Researcher: The target is a PepSY domain-containing protein from Alphaproteobacteria.

Target sequence: MKVFATALLLFFAATGLASANCLSQAEARAVVASGQAQPLGAVAGQAGGEIIKAQLCRQGGGYVYVLSVLKNGQVTNVTVNANR

Starting minibinder: MSEEELVKALVRFLERAFGGKLPSSPESFLSRVREFERRVGRSFSEKARRKIEEFAENYAPLGATPEMFEDFVLN

Backbone model:
């Protein structure tokens, strides 16, 4: 005699990673426009190569840019401080 | 005129319109690009247009510089 076992699967929605902490385009524009974070042009020299992608993210009560940088045919990620 | 020269001319057109900065709004940026195309009587290639659109959407609103725009489109 088999009694079914109802397994109630409670899925924890895992908290997102770095992408969950990054701002949308509209949010990032507002943050930069209000002066809460440095404009990308002010910090771009820290990239060490050609910036091909940039995203503004929250970190530790402040902001950083996560940059994809092309240098010598290689793409690397560079994080630069965007705090005032 | 080469497309490289066309991009450089676009950069100067945008700088004049906005006091040495790029438009921060994607709509404003792309509207000015279309205005430039109308004035010069030429359109950018599809490849260059996609790069221009990507920059206008993602980097101009973050305060990217005209030099960054030129390098992004040409490289």

All structures and binding effects here are computed rather than measured.

What does L62->R do? The binder's L62, in helix 3, rests against target A28 and shares a backbone hydrogen bond with target L40.

Modeller: Computed binding goes down sharply, and no reliable pose emerges. A long, charged arginine probably fits poorly in this largely nonpolar patch.

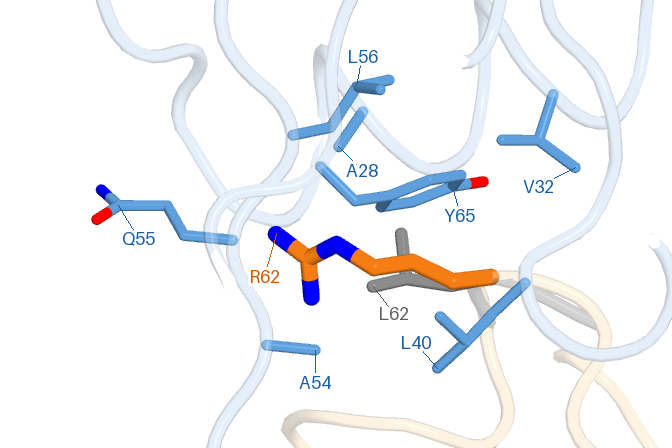
L62->R overlaid on the earlier pose near target A28, L40 and Y65, with the old side chain gray, the new one orange and target residues blue. Each close-up shows one of several predicted models, with close polar atoms joined by dashes; the description keeps to bonds found in a majority of the models.

Researcher: What about D71->N in helix 4, where the aspartate grazes target E50?

Modeller: Predicted binding is improved, making this the running best. The asparagine settles against E50, plausibly because two negative charges no longer repel each other.

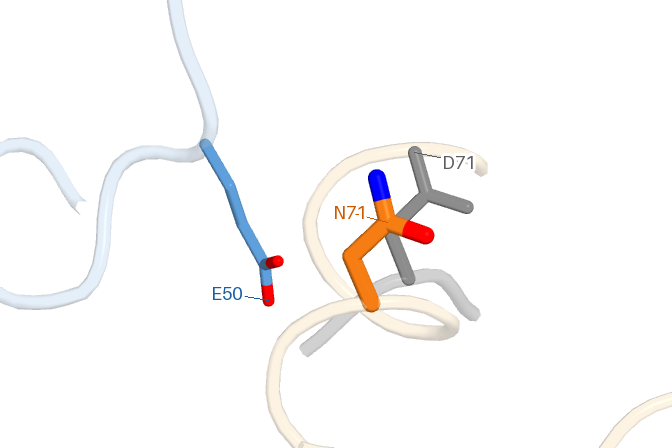
D71->N beside target E50.

Researcher: Suppose N58->S and Y59->E come together in helix 3. The asparagine brushes target Q25, while the tyrosine lies against target K53 and A54.

Modeller: The pair greatly reduces predicted binding and leaves the binder's placement uncertain. Trading an aromatic ring for a charge may be costly, but this variant cannot separate the two changes.

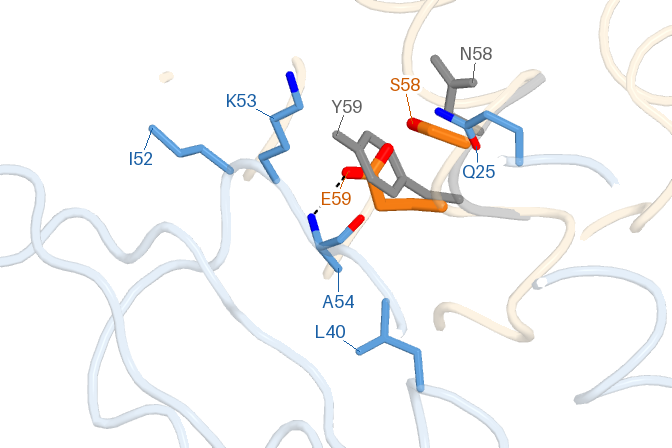
N58->S and Y59->E near target Q25, K53 and A54.

Researcher: And Y59->I alone, replacing that same ring against target K53 and A54?

Modeller: Computed binding goes up substantially, and this becomes the running best. I59 only skims target L40, I51 and I52, but contacts shift elsewhere. Binder P26 and P61 now meet target Q25, binder L62 trades target A28 for L40, and binder N71 loses its packing against target E50. The smaller hydrophobic side chain may let the binder seat itself better.

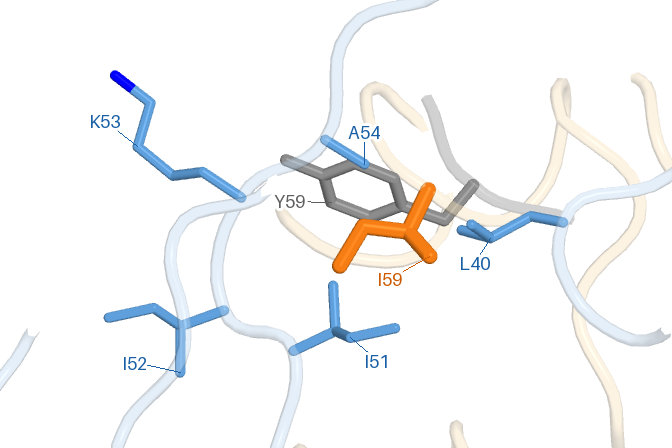
Y59->I among target L40, I51, I52, K53 and A54.

Researcher: How about two loop changes, G63->F and N75->S? The glycine shares a backbone hydrogen bond with target G41, and the asparagine just reaches target E50.

Modeller: Together they improve predicted binding, so both join the running best. F63 keeps the backbone bond and spreads over target R29, V32, A33 and P39, while S75 hydrogen-bonds to E50. Target Q25 gains a hydrogen bond from the backbone of binder N58 and loses its packing with binder P26. Both the newly covered surface and the polar bonds could help, so neither change gets sole credit.

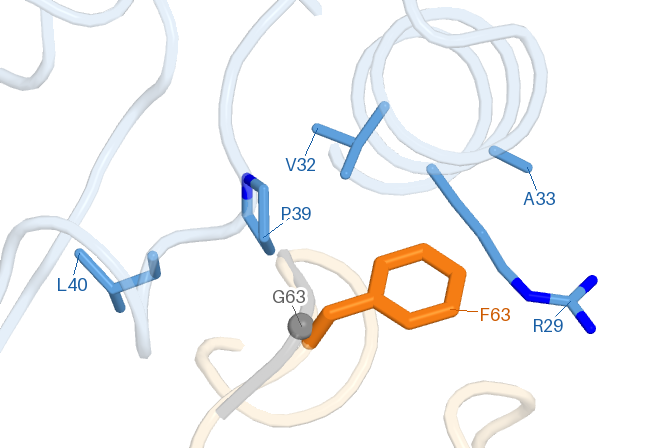
G63->F with target R29, V32, A33 and P39.

Researcher: Binder S24, in a loop, lies against target R29 and hydrogen-bonds to it. What happens with S24->W?

Modeller: Predicted binding is much reduced. Tryptophan hardly meets R29, and binder P61 loses its packing there too. The bulky ring probably cannot reproduce the small hydroxyl's close fit.

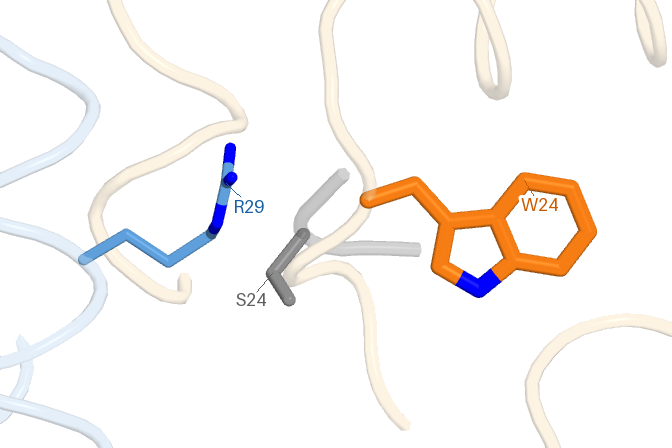
S24->W beside target R29.

Researcher: And S25->D next door, where the serine has only slight contact with target R29?

Modeller: Predicted binding is essentially unchanged, and the running best keeps serine. Aspartate also stays at the fringe of R29, perhaps too peripheral for the opposite charges to matter.

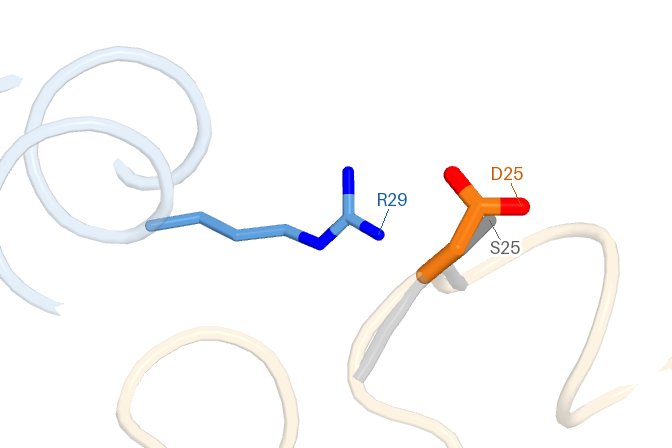
S25->D beside target R29.

Researcher: Binder L62 now nestles against target L40, A54 and Y65, still with its backbone bond to L40. What does L62->V do?

Modeller: Computed binding goes down steeply, with no dependable pose. Valine is hydrophobic but shorter, and it branches nearer the backbone, so it may not fill the pocket.

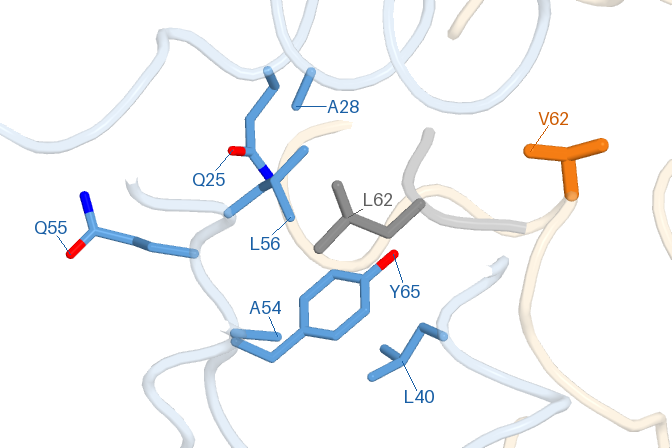
L62->V overlaid on the earlier pose near target L40, A54 and Y65.

Researcher: In helix 4, binder F72 leans on target I52. How does F72->W fare?

Modeller: There is a large reduction in predicted binding. The pose is too uncertain to read contacts from, though the double ring may be too big for the space.

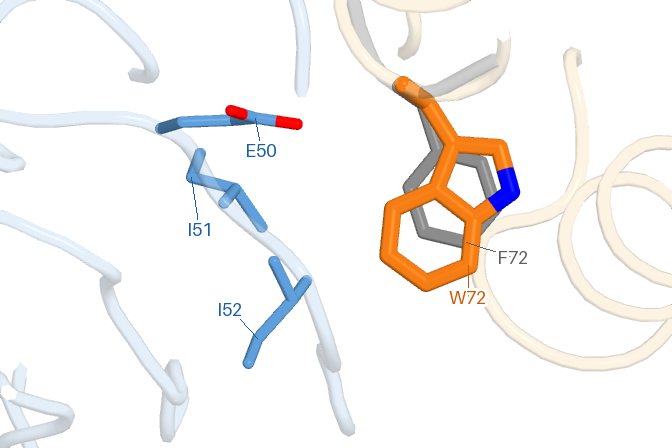
F72->W overlaid on the earlier pose near target E50, I51 and I52.

Researcher: What about L62->N, at the leucine held by target L40, A54 and Y65?

Modeller: Predicted binding is strongly reduced, and the complex has no clear arrangement. Asparagine is near leucine in size, but burying its polar amide here is probably unfavorable.

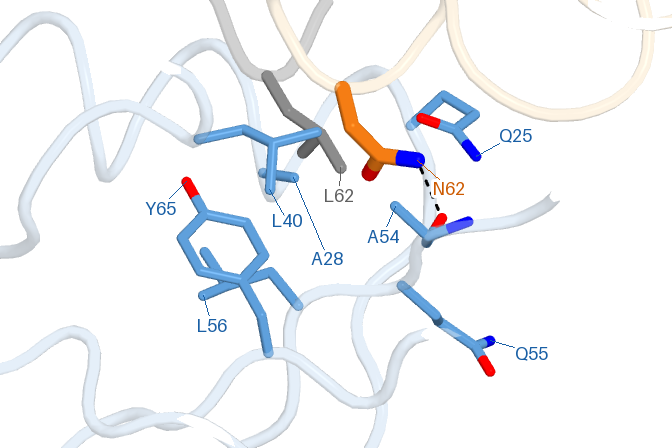
L62->N with target L40, A54 and Y65.

Researcher: Take S25->Q with I59->P. The serine grazes target R29, and the isoleucine lightly meets target Q25, L40, I51 and I52.

Modeller: Computed binding goes down a long way, without a trustworthy pose. Proline lacks a backbone amide hydrogen and might distort helix 3 at this point, although the glutamine could contribute too.

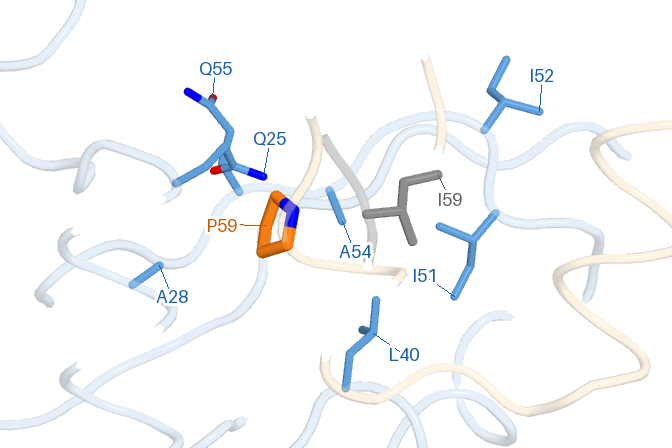
I59->P overlaid on the earlier pose near target Q25, L40, I51 and I52.

Researcher: And S25->Q with L62->A? That changes the serine near target R29 and the leucine against target L40, A54 and Y65.

Modeller: This pair also reduces predicted binding greatly, leaving the contacts unresolved. Alanine would likely leave much of the pocket empty, but its effect is not isolated.

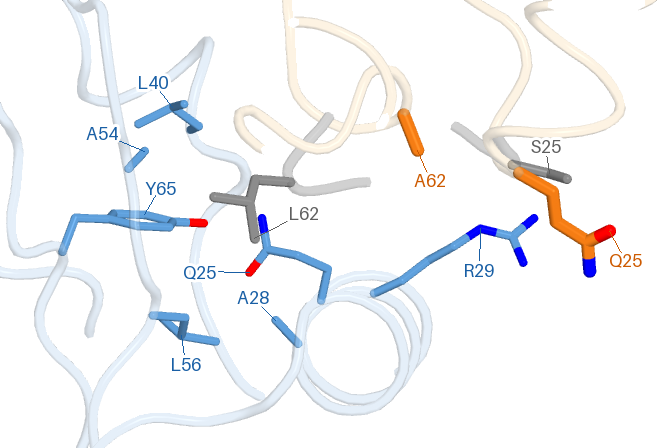
L62->A and S25->Q overlaid on the earlier pose near target R29, L40, A54 and Y65.

Researcher: What does S24->D do, given the serine's packing and hydrogen bond with target R29?

Modeller: Computed binding goes down heavily. Yet aspartate makes a salt bridge and a backbone hydrogen bond with R29, so the contacts do not explain the loss. The cost of stripping water from a charged group is one possibility.

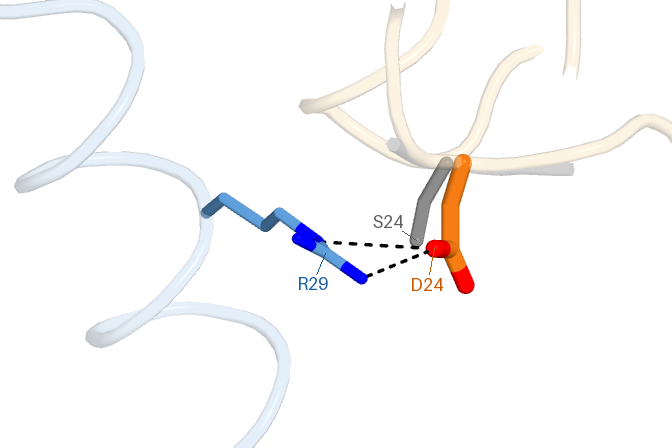
S24->D beside target R29.

Researcher: How about F72->Y, on the ring that meets target I52?

Modeller: Predicted binding holds about level, so phenylalanine stays. Tyrosine rests on I52 too, suggesting that a single ring fits with or without a hydroxyl.

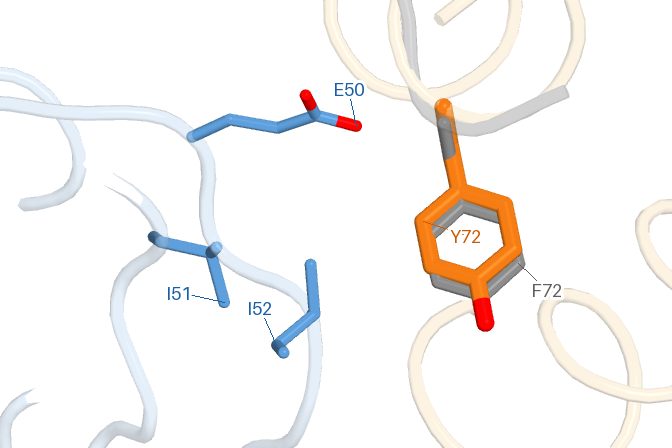
F72->Y with target E50, I51 and I52.

Researcher: Binder P61, in helix 3, sits against target Q25 and R29. What follows from P61->E?

Modeller: Predicted binding is severely reduced, and no convincing pose remains. Proline's compact ring and constrained backbone may matter more than any attraction between glutamate and R29.

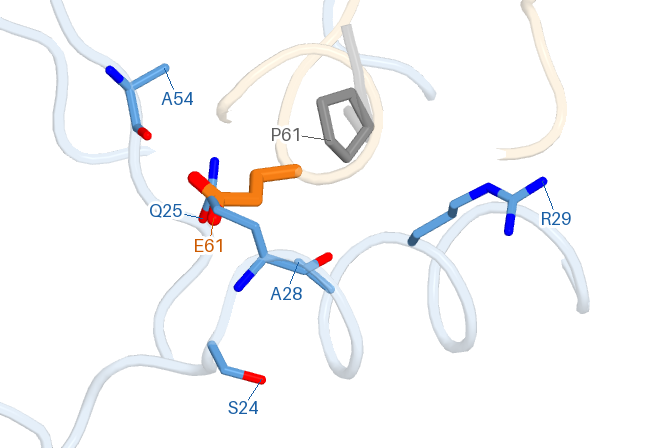
P61->E overlaid on the earlier pose near target Q25, A28 and R29.

Researcher: And N58->S by itself? The asparagine's backbone hydrogen-bonds to target Q25.

Modeller: Computed binding goes down sharply, with the placement uncertain. Serine has the same backbone groups, so that bond does not explain it. The asparagine side chain may support the local fold, and its loss may also have hurt the earlier variant with Y59->E.

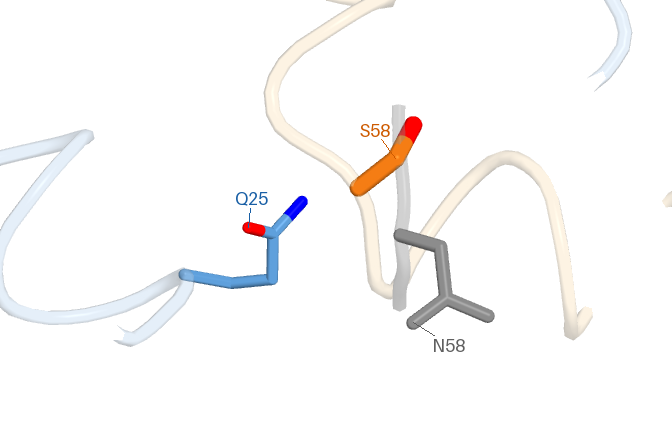
N58->S overlaid on the earlier pose near target Q25.

Researcher: What about L62->I with S75->R? The leucine contacts target L40, A54 and Y65, and the serine hydrogen-bonds to target E50.

Modeller: Predicted binding is greatly reduced. I62 retains those contacts and the backbone bond and adds target A28, while R75 lies against target E50 and I52 and forms a salt bridge with E50. These contacts offer no clear explanation, and either change could be responsible.

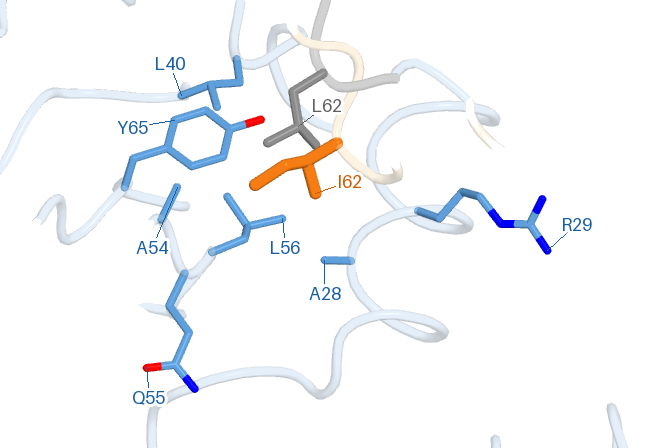
L62->I with target A28, L40, A54 and Y65.

Researcher: And F63->Y? The phenylalanine covers target R29, V32, A33 and P39, with its backbone bonded to target G41.

Modeller: Computed binding is about the same, so the running best stands. Tyrosine keeps all of these except A33, which suggests that the shared ring does most of the work.

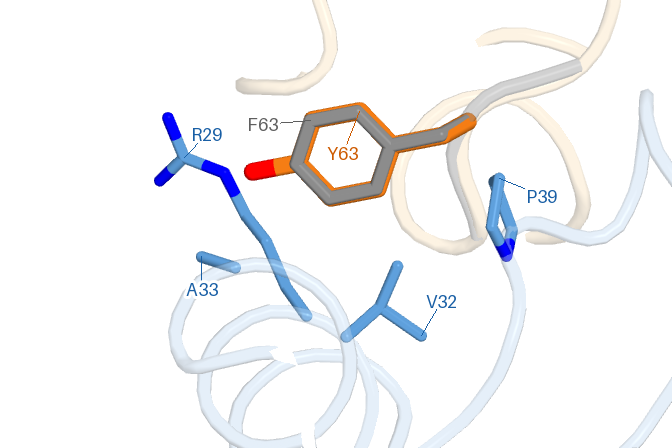
F63->Y with target R29, V32, A33 and P39.

Researcher: Which design is best overall?

Modeller: The one carrying Y59->I, G63->F, D71->N and N75->S. Its predicted binding is greatly improved over the start, and its interface is modelled with confidence.

Its sequence: MSEEELVKALVRFLERAFGGKLPSSPESFLSRVREFERRVGRSFSEKARRKIEEFAENIAPLFATPEMFENFVLS

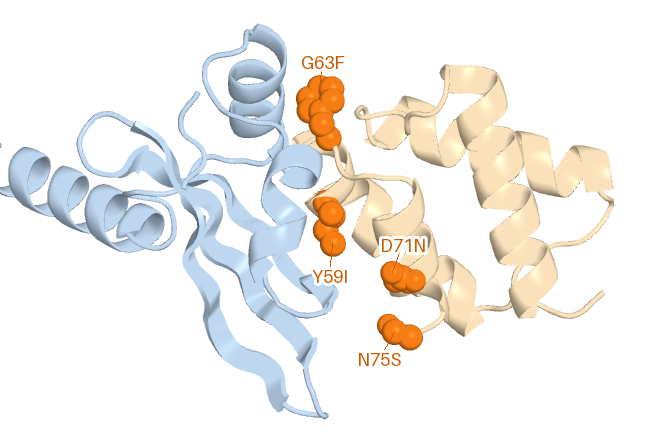
The whole final complex, with the target pale blue, the binder pale orange and side chains that differ from the start as orange spheres.

Researcher: What does this target want from a binder?

Modeller: The predictions favor a hydrophobic center, anchored by backbone hydrogen bonds from binder positions 62 and 63 to target L40 and G41. They favor leucine at 62, against target L40, A54 and Y65, and isoleucine over tyrosine at 59. Phenylalanine or tyrosine suits both 63, over target R29, V32 and P39, and 72, on target I52. Binder T65 meets target G41 and binder M68 meets target L40, A44 and I51, though neither is varied here.

Around that center, the preferred binder has a small serine at 24 for target R29, asparagine at 58 and proline at 61 by target Q25, and neutral polar residues at 71 and 75 near target E50.

The predictions argue against shorter, polar or charged side chains at binder position 62, tryptophan at 24 or 72, serine at 58, and acidic residues at 24 or 61. Placing an opposite charge beside a charged target residue is not enough to improve computed binding, even when a salt bridge forms.